Student: How does a small protein grip a surface where methionine, proline and other nonpolar side chains lie among histidines and charged groups, many of them on loops? That is the problem at this site on bacterial dTDP-4-dehydrorhamnose 3,5-epimerase.

The target sequence is: MIDGLRVLPLVQHCDDRGRVMEILRQDDPHFPGFGQAYFSSIYPGVVKAWHAHQKQTDCISIIHGMAKIAFFDDRPGSPTKGKTHSLVVGEHHRVLIQIPPGVFHGFKAISPEEVLLINLPSEPYDRKNPDEIRRPWNDPSIGFDWETKFR

The starting minibinder, 77 residues long, is: GRRRRRVRAEKVVPAIEEYADPDSPALLRVRAEVIARAYRELRRRYGRLGAGEEIDADIRIRKRDGRLRVIVELEIR

Here is the predicted structure of the unmutated complex.
Amino acid sequence: MIDGLRVLPLVQHCDDRGRVMEILRQDDPHFPGFGQAYFSSIYPGVVKAWHAHQKQTDCISIIHGMAKIAFFDDRPGSPTKGKTHSLVVGEHHRVLIQIPPGVFHGFKAISPEEVLLINLPSEPYDRKNPDEIRRPWNDPSIGFDWETKFR
Amino acid sequence: GRRRRRVRAEKVVPAIEEYADPDSPALLRVRAEVIARAYRELRRRYGRLGAGEEIDADIRIRKRDGRLRVIVELEIR
């Protein structure tokens, strides 16, 4: 497990009209502040990695499809520096994932649907001074294998 | 100590051309079916997760003797 990473179960309520799932409330003890709300998508089989932010906490939930989410900790002084961790989340495993500043993360869509995620970061995106650090998805110094093994 | 809480689901399909790529749409549908079965079984056997518990998931596809075996193993940690 990566230090400071939180994986919080969510409850989806279903009936014959549809479903409702609360994701993040202002009165949640883990609420880090509201910066913005957005969704993004990942086409089947695609990897979007690696991303990190220096200031914002990400609060991410997969609302459609299934994804592998992975993390890499390169923070100076972290007790989990150098470690990777991954989870399979989405329609069948409803969680809110809180990613602390400095932790690299990424996603692979592992279902036939276009994966949809919602993010509620603690900071708004600043187009003039973006709070983003990127590394290649296949960065050998990270060494995380995104591929489904075929044998 | 507590015994390991884990489940395994799998499905075998013929290794046809539609399944040549592990991320092909056809094979992703098979994988999604096996994932769904594994998570249903996990919930049936063990119920809700306790505070701080995680589900570790291992998803594999084995090719052997003209067949593909899609395997999903889940463990509560």
């Amino acid at each position: 497990m990566i230090d400071g990473l939180r994986v919080l179960p969510l409850v989806q309520h279903c009936d014959d009209r549809g479903r409702v799932m609360e994701i993040l409330r202002q009165d949640d003890p883990h609420f880090p502040g509201f910066g913005q709300a957005y969704f993004s998508s990942i086409y089947p089989g695609v990897v979007k990695a690696w991303h990190a932010h220096q200031k914002q906490t990400d609060c991410i939930s997969i609302i459609h499809g299934m994804a592998k989410i992975a993390f890499f900790d390169d923070r100076p002084g972290s007790p989990t520096k150098g470690k990777t961790h991954s989870l399979v989340v989405g329609e069948h495993h409803r969680v809110l994932i809180q990613i602390p500043p400095g932790v690299f993360h990424g996603f692979k869509a592992i279902s036939p649907e276009e994966v949809l995620l919602i993010n509620l970061p603690s900071e708004p995106y600043d187009r003039k001074n973006p709070d983003e650090i990127r590394r290649p998805w296949n960065d050998p110094s990270i060494g995380f294998d995104w591929e489904t093994k075929f044998r | 100590g507590r015994r390991r809480r884990r489940v395994r689901a799998e499905k075998v399909v013929p290794a046809i051309e539609e399944y040549a790529d592990p991320d092909s749409p056809a094979l992703l549908r098979v994988r999604a079916e096996v994932i769904a079965r594994a998570y249903r079984e996990l919930r049936r056997r063990y119920g809700r997760l306790g505070a701080g518990e995680e589900i570790d998931a291992d998803i594999r596809i084995r090719k052997r003797d003209g067949r593909l075996r899609v395997i999903v193993e889940l463990e509560i940690r």

Tutor: Every structure here is computed, and every judgment about binding is drawn from those models without any measurement. The starting design has no reliably predicted position on the target. Each mutant is compared with the parent, meaning the best design so far.

Student: What does R43Y do in the binder's first helix?

Tutor: It is predicted to boost binding. With arginine there is no dependable pose to inspect, whereas the tyrosine hydrogen-bonds to target H93. A neutral aromatic side chain with a hydroxyl may suit that histidine better than a positive charge does. This mutant becomes the parent.

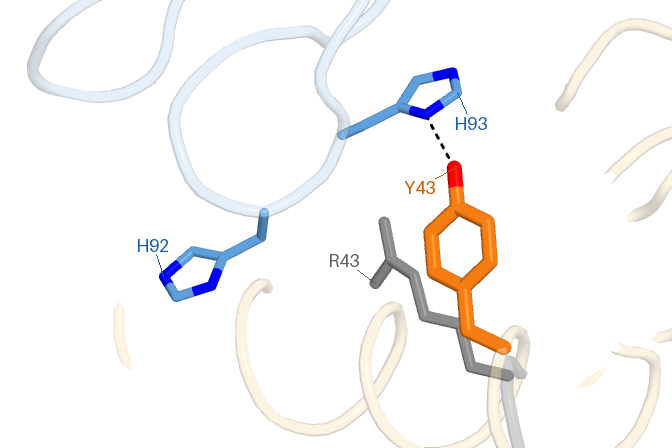
R43Y beside target H92 and H93, with the old side chain gray, the new one orange and target residues blue. Dashes in these pictures mark polar contacts in a single prediction; only those that persist from model to model count as bonds in the text.

Student: And L28V, in the same helix?

Tutor: The prediction is essentially unchanged, so the parent stays. Leucine rests against target P44, I110, S111 and P112, while the shorter valine reaches only S111 and P112. Binder D23 also leaves target G45, but Y43 settles against target H93, which may compensate.

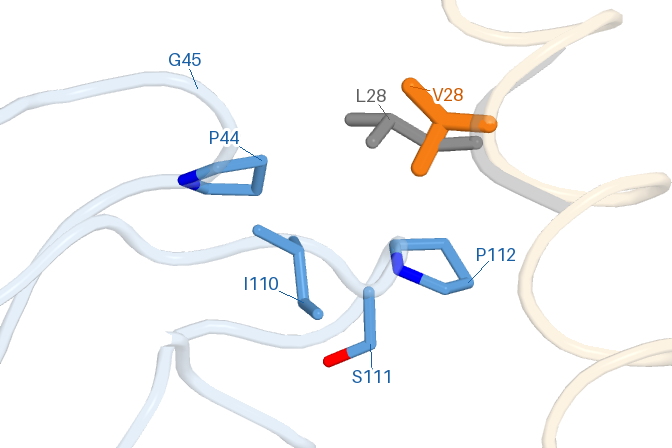
L28V with target P44, G45, I110, S111 and P112.

Student: Suppose L28F comes with Y19L, in a binder loop?

Tutor: That is a large predicted loss, and the binder can no longer be placed reliably. In the parent, Y19 only grazes target F150, while L28 sits in the patch around target I110. A rigid ring may fit poorly there, but either substitution could be responsible.

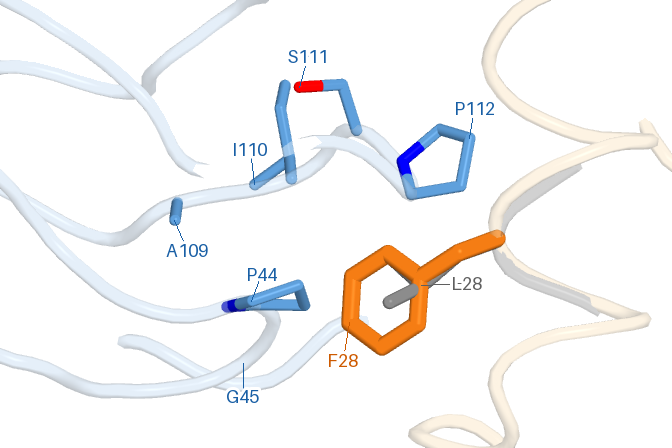
L28F with target P44, G45 and A109 through P112.

Student: What about A32H in the helix, together with I61L in the second strand?

Tutor: The modelled interface improves, and both are carried forward. Alanine hardly reaches target S111 and P112; histidine lies against them and M66, and hydrogen-bonds to target H92. Its ring offers both packing surface and polar nitrogens, which plausibly suits this mixed patch.

Leucine keeps isoleucine's contacts with target T148 and F150 and its backbone hydrogen bond with R151, adding another with K149. Binder D58 gains a salt bridge to target R151, R62 bonds to that residue's backbone, and K63 meets target F150 as L27 leaves it. Neither substitution can be credited alone.

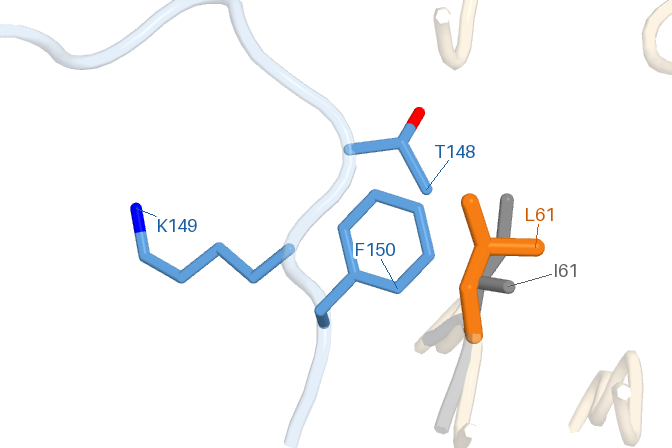
I61L with target T148, K149 and F150.

Student: How does E54K fare, on that same strand?

Tutor: It comes out far behind in the prediction. The glutamate lies against target M1 and hydrogen-bonds to H85; with lysine, no trustworthy pose remains. Lysine reverses the charge and its side chain cannot accept a hydrogen bond, so an acceptor probably matters here.

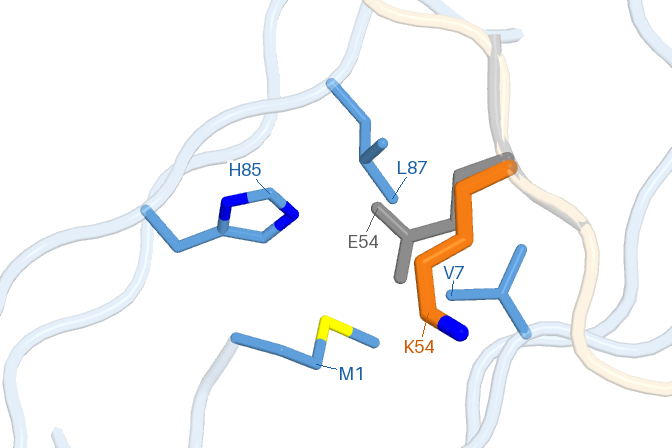
E54K with target M1, V7, H85 and L87.

Student: Back in the helix, what comes of I35M?

Tutor: A predicted gain, which makes this the new parent. Isoleucine touches target M66, and methionine reaches both M66 and I110. Its longer, flexible chain seems to cover this nonpolar surface better, even though binder H32 loses contact with target S111.

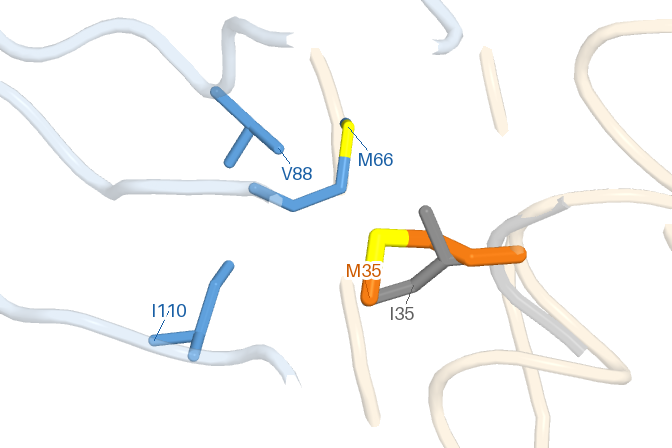
I35M with target M66, V88 and I110.

Student: And P25L, earlier in the helix?

Tutor: It is predicted to diminish binding. Proline only brushes target P112, whereas leucine sits against P44 and P112, so the contacts do not explain the loss. Proline's rigidity might help shape this end of the helix.

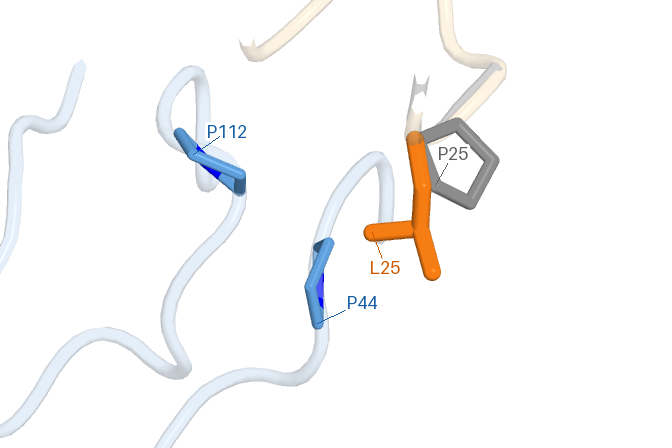
P25L with target P44 and P112.

Student: What happens with R62E, in the second strand?

Tutor: The mutant comes out level in the prediction and is not kept. Arginine lies along target R151 and bonds to its backbone, while glutamate scarcely touches it. Binder H32 also loses a hydrogen bond to target E91. Possibly offsetting this, binder K63 gains a backbone bond with target R151, and L27 meets target F150.

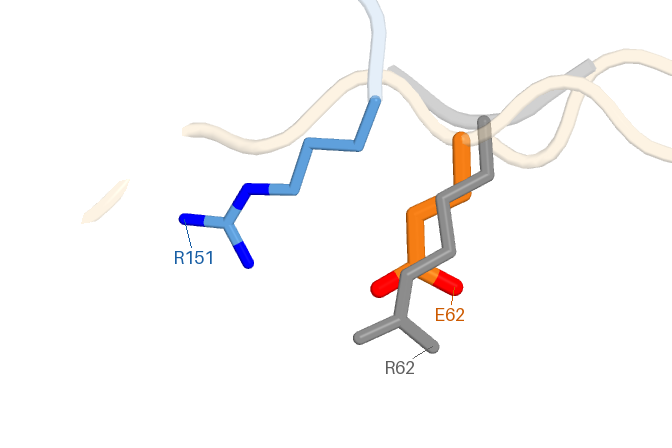
R62E with target R151.

Student: What about R6V, in the first strand?

Tutor: Predicted binding holds steady, and the parent stays. Neither arginine nor valine makes lasting contact with the target.

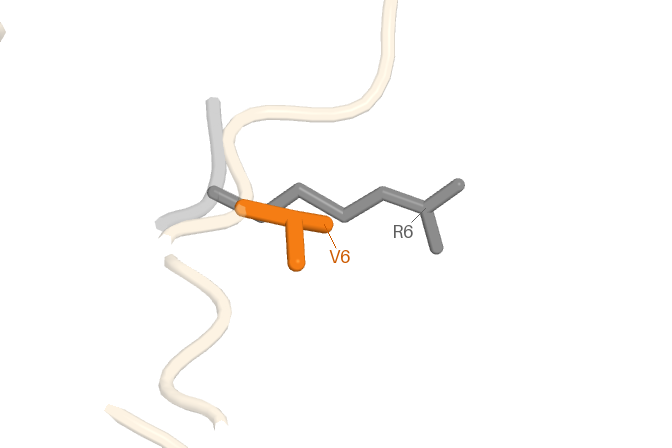
R6V, with no target residue near enough to draw.

Student: How about L28K in the helix plus I59V in the second strand?

Tutor: The modelled interface deteriorates sharply, leaving no credible placement. In the parent, I59 hydrogen-bonds to target R151 through its backbone, which valine could in principle also do. Lysine's charge may be unwelcome on the largely nonpolar patch that L28 covers, but the two effects cannot be separated.

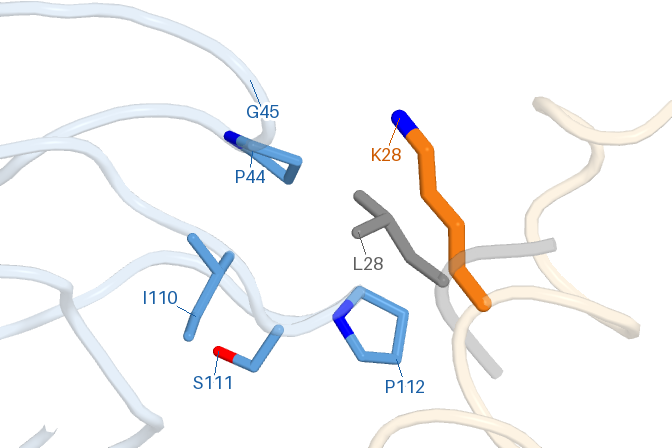
L28K with target P44, G45, I110, S111 and P112.

Student: And R60A, in the second strand?

Tutor: There is no appreciable predicted change, so R60 remains. Arginine rests against target R151, bringing like charges together, and alanine hardly reaches it. Relieved repulsion may balance lost packing, and binder L27 also picks up target F150.

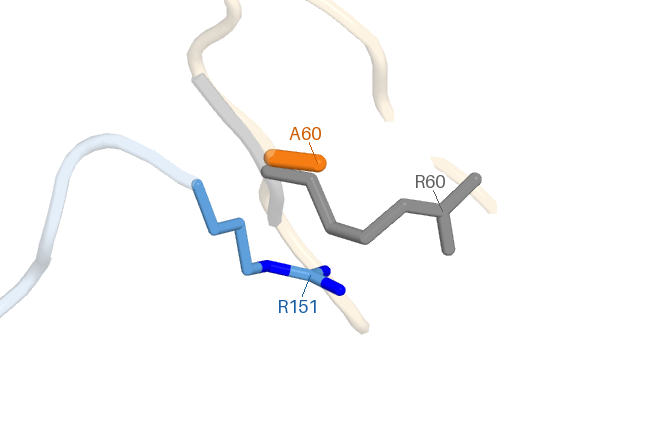
R60A with target R151.

Student: What does E17P do, in a binder loop?

Tutor: It ties with the parent in the prediction and is not adopted. Neither residue engages the target consistently, and the loop apparently tolerates proline.

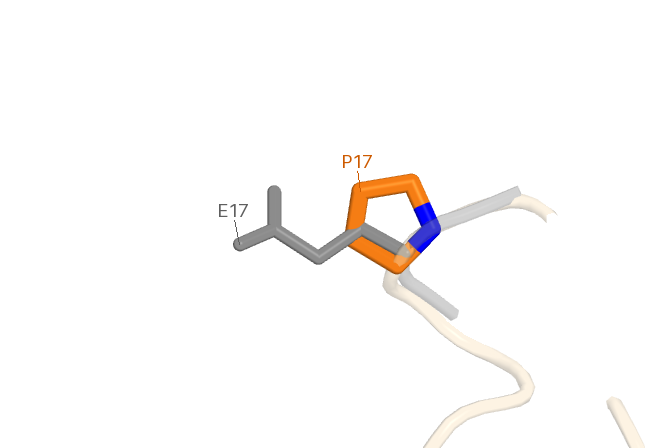
E17P, with no target residue close enough to show.

Student: Suppose L28Y in the helix is paired with D58E in the second strand?

Tutor: The pair is predicted to diminish binding greatly. Tyrosine keeps leucine's contacts, adds target G45 and hydrogen-bonds to the backbone of target A109, while binder L27 meets target F150. However, glutamate loses aspartate's salt bridge to target R151, and binder R62 loses its bond to that residue's backbone. The acid's length may matter as much as its charge, though tyrosine's bulk could also contribute.

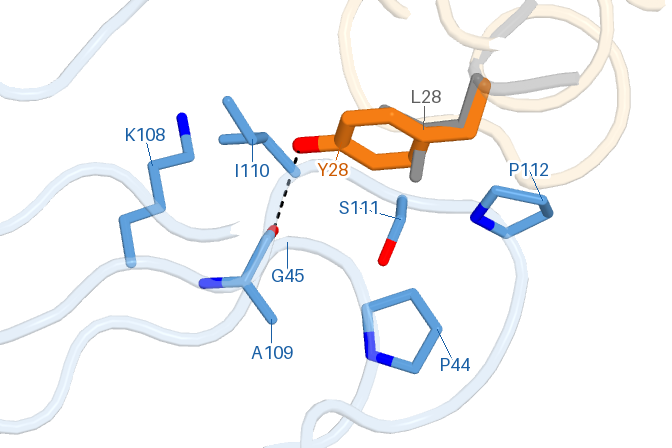
L28Y with target P44, G45 and K108 through P112.

Student: And L28R with A36T, both in the helix?

Tutor: That mutant falls behind in the prediction. Arginine keeps target P44 and I110 but gives up S111 and P112. Threonine retains alanine's contact with target H92 and adds a hydrogen bond to it. Elsewhere, binder R31 lets go of target T148, D23 trades target G45 for T148, and binder P22 and L27 gain target K149 and F150, respectively. This suggests a less favorable seating, which either substitution might cause.

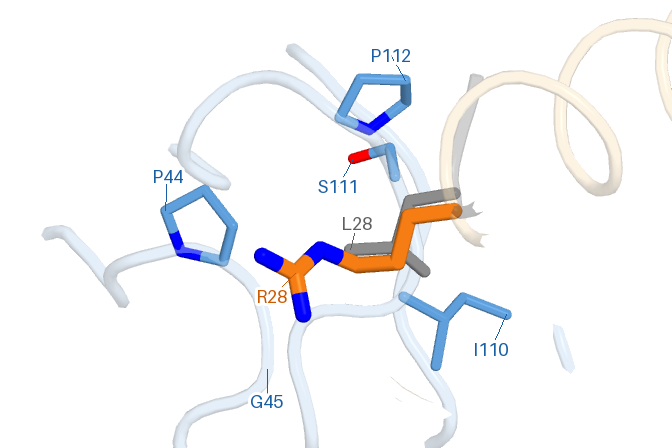
L28R with target P44, G45, I110, S111 and P112.

Student: What about L68V, in the third strand?

Tutor: It brings a predicted loss. Both side chains touch target F150, but binder E54 loses target M1 and R62 loses its bond to the backbone of target R151. Binder L27 and H32 gain target F150 and S111, respectively. The shorter side chain may shift how the strands sit.

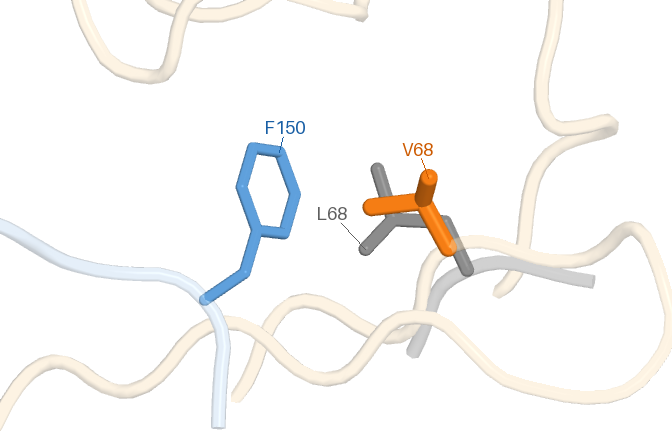
L68V with target F150.

Student: How do R31K and H32S fare together in the helix?

Tutor: The modelled interface deteriorates badly. Lysine preserves arginine's packing and hydrogen bond with target T148. Serine still touches target P112, but lacks histidine's hydrogen bonds to target E91 and H92 and its packing against H92. Binder P22, K63 and L68 all lose target F150. Removing the histidine looks the likelier cause, although no mutant isolates it.

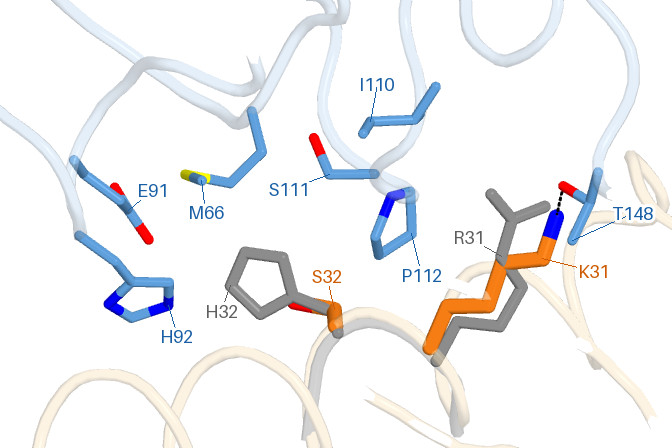
R31K and H32S with target M66, E91, H92, I110, S111, P112 and T148.

Student: Which design is best overall?

Tutor: The one carrying A32H, I35M, R43Y and I61L. It comes out far ahead of the start in the prediction, with a confidently modelled interface.

Its sequence is: GRRRRRVRAEKVVPAIEEYADPDSPALLRVRHEVMARAYRELYRRYGRLGAGEEIDADIRLRKRDGRLRVIVELEIR

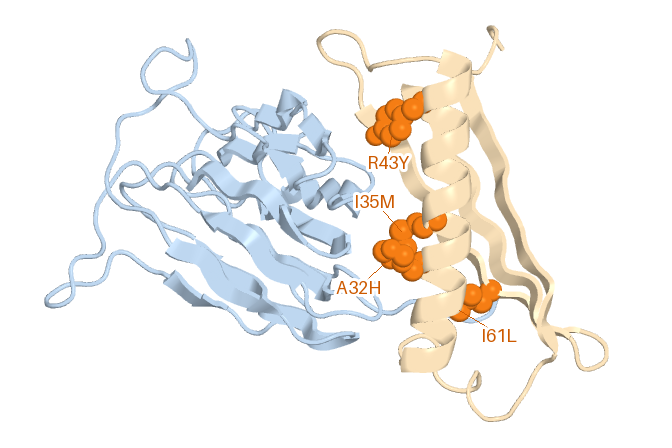
The whole final complex, with the target pale blue, the binder pale orange and side chains that differ from the start as orange spheres.

Student: So what does this target want from a binder?

Tutor: Along the binder's helix, the predictions favor a modest aliphatic side chain at 28, leucine or valine, against target P112. They favor methionine at 35, spanning target M66 and I110, and probably histidine at 32, bonding to target E91 and H92. Tyrosine is preferred to arginine at 43, although its bond to target H93 is absent from the final model.

Along the strands, they favor glutamate at 54 for target H85 and probably aspartate at 58 for target R151. Leucines at 61 and 68 rest against target F150, while the binder's backbone at 59 and 61 bonds to target R151. Binder positions 6, 17, 60 and 62 tolerate the substitutions tried.

The predictions argue against lysine at 54, leucine at 25 and valine at 68. Less certainly, because the evidence comes from paired substitutions, they disfavor aromatic or positive side chains at 28, serine at 32 and a longer acid at 58.